# Editing a minibinder against a bacterial YdhG-like protein

Target, a bacterial YdhG-like domain-containing protein: MSGKTTKKTAARKTTANEKTATVAKKPAARRVAKKAAKPSKAAARSSDPMSASERIDQKIASLGDWRGERLAEIRKLIHEVDPEVVEDWKWMGTPVWSHDGMYVLANPFKGKVKMTFFHGAQLPDPKKLFNADLKGGKWRAIDLREGDKLDTTALKALLRAAVDYNTTHSVPKSKGSRA

Starting minibinder, 64 residues: NDYGLTPEQQALLDRVLARLDPEARADVYTGLHQYAEAAKDGEAEFEDFEAWLRRDYPHAFEGQ

Backbone model:
Amino acid sequence: MSGKTTKKTAARKTTANEKTATVAKKPAARRVAKKAAKPSKAAARSSDPMSASERIDQKIASLGDWRGERLAEIRKLIHEVDPEVVEDWKWMGTPVWSHDGMYVLANPFKGKVKMTFFHGAQLPDPKKLFNADLKGGKWRAIDLREGDKLDTTALKALLRAAVDYNTTHSVPKSKGSRA
Amino acid sequence: NDYGLTPEQQALLDRVLARLDPEARADVYTGLHQYAEAAKDGEAEFEDFEAWLRRDYPHAFEGQ
């Protein structure tokens, strides 16, 4: 149980992944190659609604502590495992990741960051990463507290299993499975 | 009730659920699990409960 004192100092908020688009350099002159389609539609008030990914960026940045760093790490691992993942912003501000349906969400709470796997009870978890919500018939969760070590190899395997589960059990379309 | 809702919140939820199809109801229950977890830690507020339902299921409030 050593090693718990190695990184609780989330002093750097580096959520800054450039929102992709063109470097908002405004001058616009330069090589705006990226098709800077800067869509200034003033219809709605004066600003477009933020995308789910932008809202997740903002949530991570706003935490300002170890939970923000942990969320950023989780998000990065999800994208490494599933480059086609769809990010969403649901309910009262919950980051959700989907591929053929929702498969995991992650929320910061007081004293913990919790990942909830929508089909966790159906996933193989040989390294016993699930440590919360262990009695339900569908969901399983991983509660991460400050200083907890994250076995990233095992977590990526679990995330891959969650994506694979959805791909083979997509409800609406395969419901008629061939008969 | 497993979600810790007040009687007023429960009544609102019941009215919303009554106007939703089964898939939307399942989505509401997923959000309820997140709400209940946040509320246990003091990070969810009652004002957000109705605002959330109005935002995500506006058709359930058509008698506005």

The site combines a hydrophobic surface, made of target residues W91, M92, L105, F109, F118 and W139, with the lysines K90, K110, K112 and K114. The binder meets it mainly through helix 2. Along that helix, D27 pairs with target K90, T30 and H33 lie against target W139, Q34 hydrogen-bonds to target N107, and E37 pairs with target K112 and K114. In the following loop, binder E43 reaches target R67 and K110, and from helix 3, binder W52 rests on target W91 and M92.

All the structures and binding outcomes here are computed, not measured. Each round edits the working design, meaning the best design so far, and an edit is carried forward only if the prediction improves.

## Helices 2 and 3 around target W91

Round 1 tries D27N in helix 2, and predicted binding is reduced. The aspartate forms a salt bridge with target K90 and a backbone hydrogen bond to target W91. Asparagine has nearly the same shape but no charge, so losing the attraction to K90 is a plausible cause. The edited binder cannot be placed on the target reliably, however, so its contacts are unknown. D27 stays.

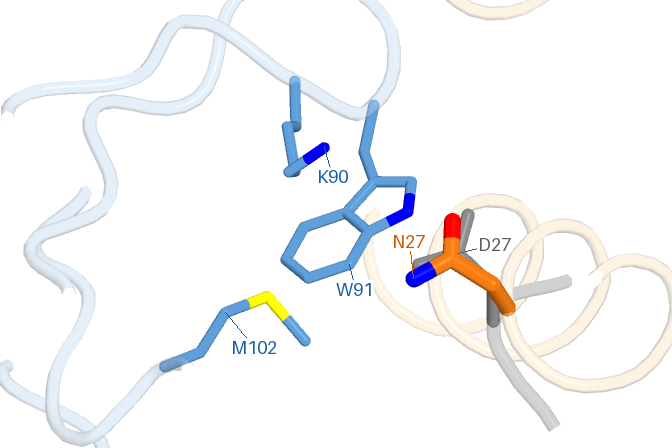
D27N is shown with the old side chain in gray, the new one in orange, and target K90, W91 and M102 in blue. Throughout, dashed lines are the polar contacts of just the one model drawn; only those that persist from model to model count as bonds in the text.

Round 2 makes T30I+R55F, and computed binding goes up by a large margin. In helix 2, T30 sits against target W91, F118 and W139, while I30 meets target F118, K138 and W139. In helix 3, R55 hydrogen-bonds to the backbone of target W91, whereas F55 leans on target M92. The binder also moves: its A26, D27 and Y29 gain contact with target K138, M102 and W139, respectively, while D27 loses its bonds to target K90 and W91, and Y35 leaves target M92.

Isoleucine replaces a hydroxyl with more hydrocarbon, which should suit aromatic surroundings, but this round cannot divide the credit between the edits. Both enter the working design.

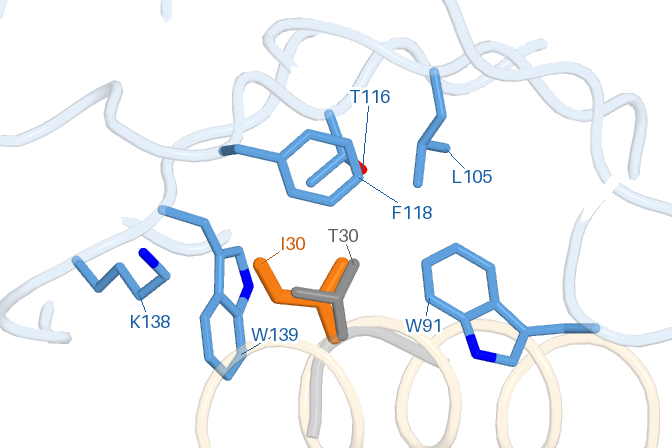
T30I appears among target W91, F118, K138 and W139, with the old binder laid onto the new pose.

Round 3 tests E50D in helix 3, and predicted binding is essentially unchanged. The edit shortens the side chain by one carbon and preserves its charge. Although the binder shifts, neither acid has a lasting contact with the target, so there is probably little to gain or lose. The working design keeps E50.

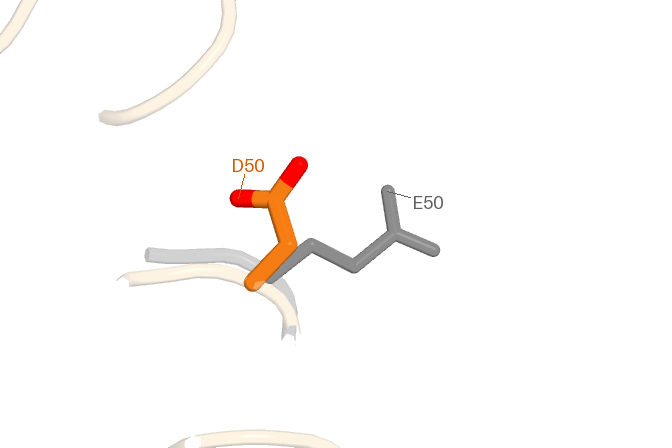
E50D is shown with the old binder superimposed on the new pose and no target residue near enough to draw.

## The middle of helix 2 and the binder's tail

Round 4 introduces H33Y, and computed binding goes down. In the working design, this helix 2 histidine hydrogen-bonds to target D133 and lies against both D133 and W139. Tyrosine keeps a hydrogen bond to D133 and the contact with W139, but no longer packs against the aspartate.

The binder slides as well, giving up the contacts its A26, D27 and Y29 gained in round 2. D27 recovers its bonds to target K90 and W91, and I30 reaches target W91. The larger ring may fit less comfortably here, though so many exchanges make a single cause hard to identify. H33 is retained.

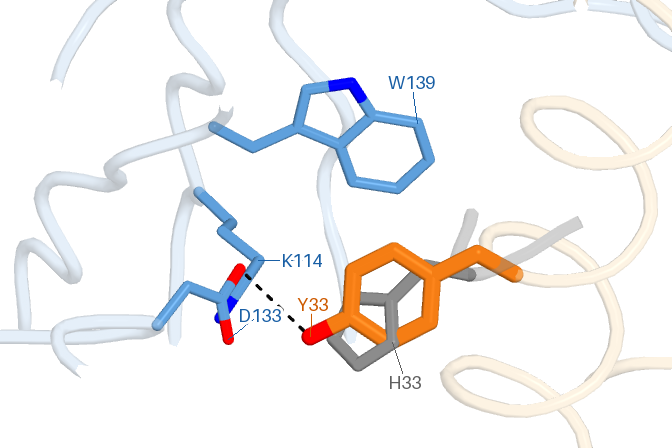
H33Y is shown beside target K114, D133 and W139.

With Q64D in round 5, computed binding stays about level. This is the binder's last residue, in a loop, and neither glutamine nor aspartate holds on to the target consistently. The pose moves, but the added negative charge finds no regular partner. The edit is left out.

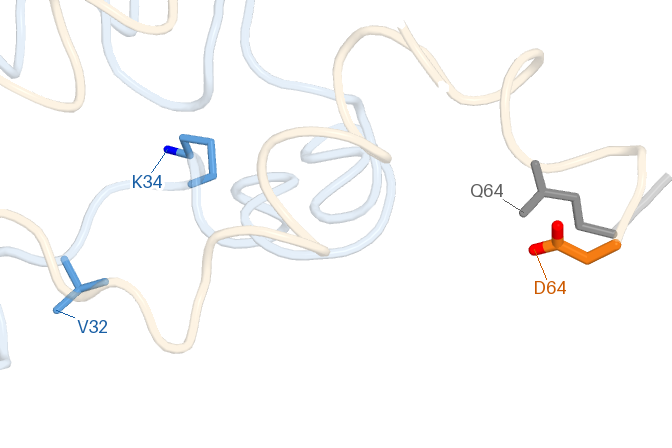
Q64D is drawn with target V32 and K34.

Round 6 makes E37D in helix 2, and predicted binding is sharply reduced. In the working design, E37 lies along target F109 and forms a salt bridge with target K112. The shorter D37 pairs with both target K112 and K114, but it loses F109 and brings its negative charge close to that of target D133. The binder again sheds the round 2 contacts of A26, D27 and Y29, while D27 regains target K90, I30 meets target W91 and A38 meets target F109.

An extra salt bridge is therefore no guarantee of improvement. Glutamate's additional carbon probably provides packing surface and places the charge clear of D133. E37 stays.

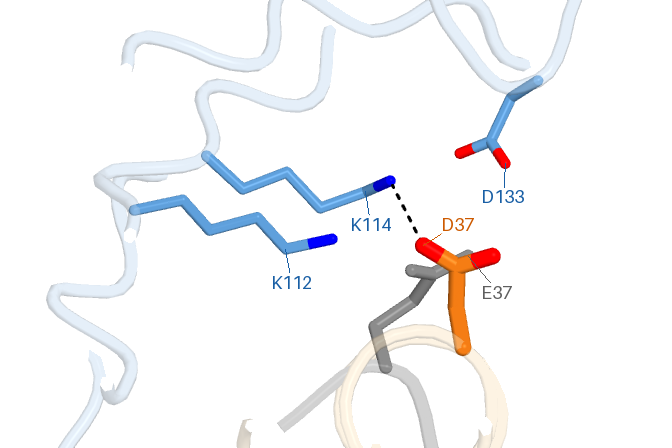
E37D is shown with target K112, K114 and D133, the old binder overlaid on the new pose.

## Helix 3 beside target W91 and M92

Round 7 tries D48E, and predicted binding is improved. D48, in helix 3, has no persistent contact with the target, and the longer glutamate only grazes target M92. The binder adopts a different pose, which may matter more than that faint touch, but the contacts do not explain the gain. E48 joins I30 and F55 in the working design.

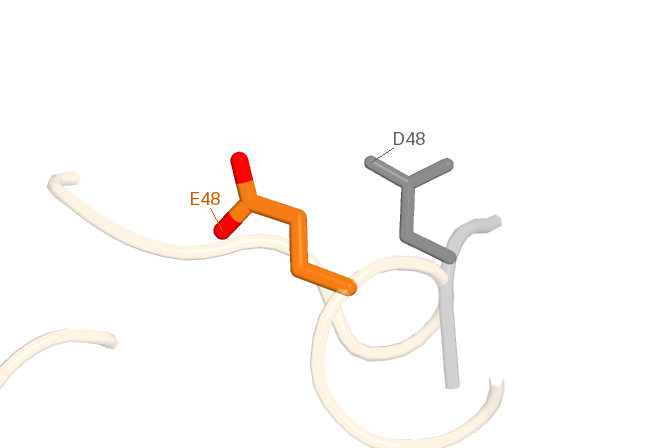
D48E is shown with the old binder laid onto the new pose and no target residue within drawing range.

In round 8 the edit is F49I, at the next position, and computed binding goes down steeply. F49 presses against target M92, whereas I49 makes no stable contact. As the binder shifts, its F55 picks up M92 and its D27 loses a hydrogen bond to target W91. Methionine often packs well against aromatic rings, and the shorter, branched isoleucine probably lacks the reach to do the same job, even though it too is hydrophobic. The working design keeps F49.

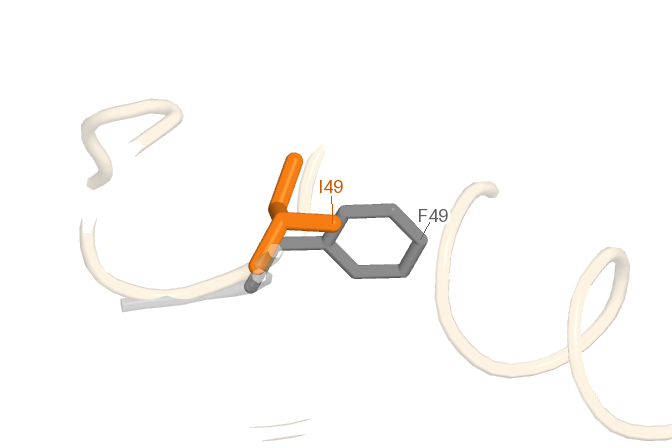
F49I is shown with the old binder fitted onto the new pose, with no target residue close enough to appear.

Round 9 applies F55R, restoring the starting residue, and computed binding goes up. In the current pose F55 has no regular contact with the target. R55 brushes target W91, and the binder shifts. A charged side chain may suit this peripheral position better than an unpartnered hydrophobic ring, although so light a contact explains little.

The result suggests that T30I is the useful half of round 2, without proving it, since D48E has changed the pose in between. R55 is accepted, leaving T30I+D48E in the working design.

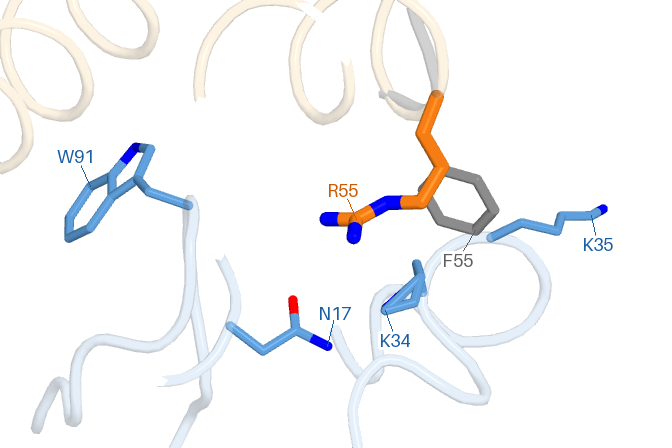
F55R appears with target N17, K34, K35 and W91, the old binder superimposed on the new pose.

## Helix 2 and the loop that follows

Round 10 combines Q34Y+E43F, and predicted binding is greatly reduced. In helix 2, Q34 rests on target L105 and hydrogen-bonds to target N107. Y34 keeps L105 but trades N107 for packing and a hydrogen bond with target T116. In the loop, E43 lies against target K110 and hydrogen-bonds to its backbone, while F43 retains only the packing.

Two polar side chains thus give way to bulky rings, and the binder moves. Losing the original hydrogen bonds is a likely cost, but either edit could account for most of the drop. Neither is kept.

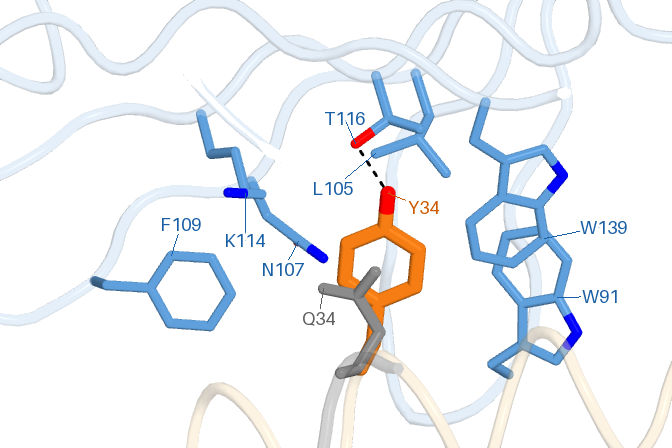
Q34Y is shown among target residues including L105, N107, F109 and T116.

Round 11 tests Y35R in helix 2, and computed binding goes down by a large amount. Tyrosine and arginine both just skim target M92, and the shifted binder even gains packing between its E48 and M92. These contacts do not account for the loss. The tyrosine might support the binder's own fold, or a positive charge might be unwelcome near a lysine-rich site. Y35 remains.

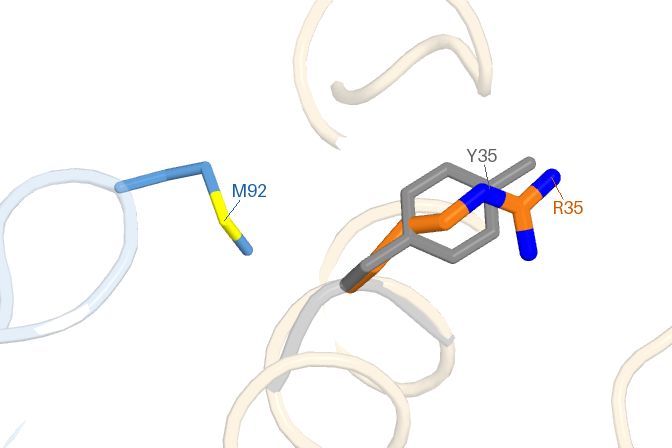
Y35R is drawn near target M92, with the old binder laid onto the new pose.

E45Q, in round 12, leaves predicted binding about the same. The edit removes a negative charge from the loop while preserving side-chain size. The pose shifts, but neither residue engages the target steadily, which suggests that this charge contributes little to the interface. The working design continues with E45.

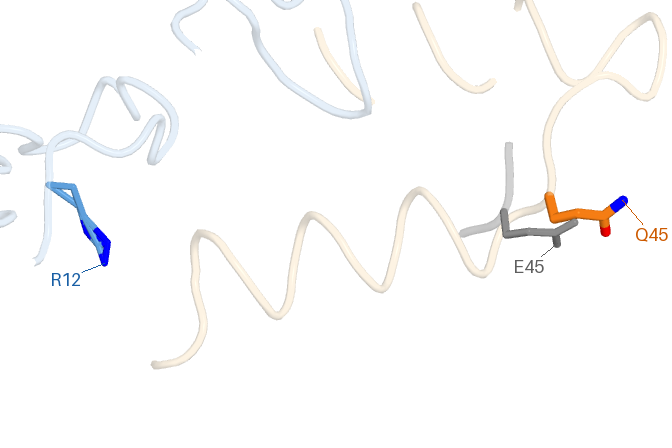
E45Q is shown with target R12.

Round 13 makes E37R in helix 2, and predicted binding is reduced. At this stage E37 lies on target F109 and forms salt bridges with target K112 and K114. Arginine finds other partners: it pairs with target D133, hydrogen-bonds to target T116, and rests against T116 and W139. It also places a positive charge near target K114.

Elsewhere, binder Q34 gains target W91, but D27 loses its salt bridge to target K90, I30 leaves target F118, and D41 leaves target K110. Both replacements tried at position 37 give up F109 and approach a like charge, so glutamate appears to offer the length and charge that fit best. It stays.

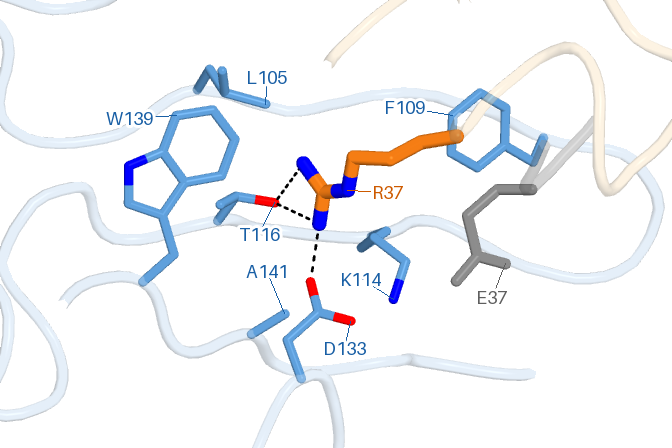
E37R is shown among target residues including F109, K114, T116, D133 and W139.

## The rim of the interface

Round 14 tries E23S, early in helix 2, and computed binding holds roughly steady. E23 has only glancing contact with target K173 and S174, and after a shift in pose the smaller serine has no dependable contact at all. Those marginal touches seem dispensable. With nothing gained, E23 is retained.

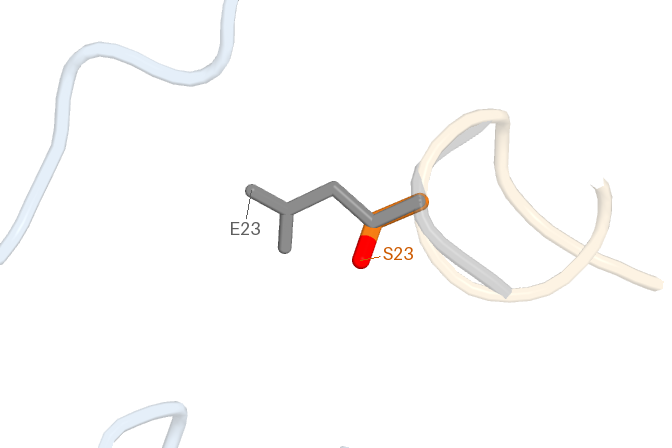
E23S is shown with the old binder overlaid on the new pose and no target residue close enough to draw.

Round 15 introduces R55A in helix 3, and computed binding goes down. Arginine's light contact with target W91 disappears, although binder D27 gains packing with W91 and binder Y35 with target M92. In designs carrying E48, arginine thus outperforms both phenylalanine and alanine. A long polar side chain may be useful at this edge, but the contacts give no firm reason. R55 stays.

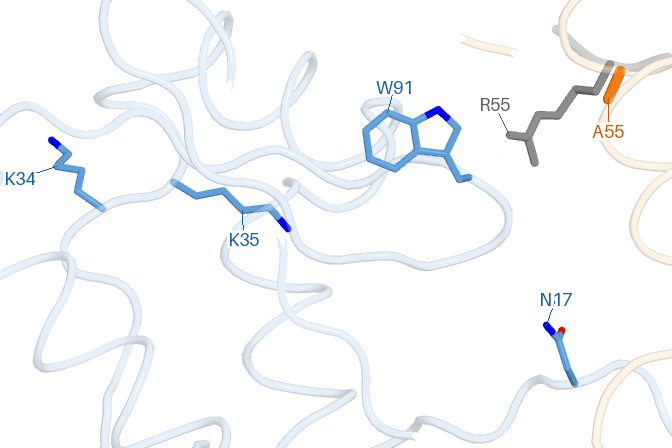
R55A is drawn with target N17, K34, K35 and W91.

## The interface as a whole

The best design overall is the working design from round 9, which differs from the start by T30I+D48E. Its predicted binding is much improved over the starting minibinder, and its interface is modelled with confidence.

Final minibinder: NDYGLTPEQQALLDRVLARLDPEARADVYIGLHQYAEAAKDGEAEFEEFEAWLRRDYPHAFEGQ

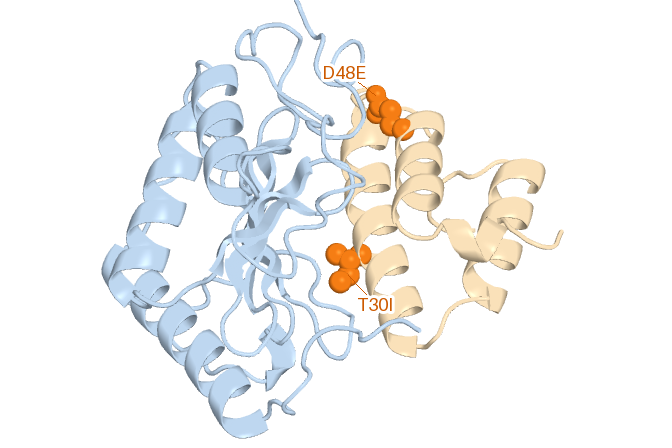
The final complex shows the target in pale blue and the binder in pale orange, with the side chains changed by T30I and D48E as orange spheres.

The predictions favor a helix 2 that places acids beside the target's lysines and hydrophobic surface against its aromatic residues. Binder D27 pairs with target K90 and hydrogen-bonds to target W91, while E37 reaches across target F109 to K112 and K114. Between them, I30 fits against target W91, F118 and W139, the compact ring of H33 meets target W139, and the amide of Q34 bonds to target N107. Binder A38 adds contact with target F109, and D41 and E43 engage target K110.

In helix 3, the favored design has aromatic side chains at F49, against target M92, and W52, against target W91 and M92, though W52 is never varied. The predictions also prefer binder Y35, E48 and R55 for reasons their contacts leave unclear, while the edits at positions 23, 45, 50 and 64 make little difference.

They argue against neutralizing binder D27, shortening E37 or reversing its charge, enlarging H33 to tyrosine, and putting aromatic rings at positions 34 and 43 together. They likewise disfavor arginine at 35, isoleucine at 49 and alanine at 55.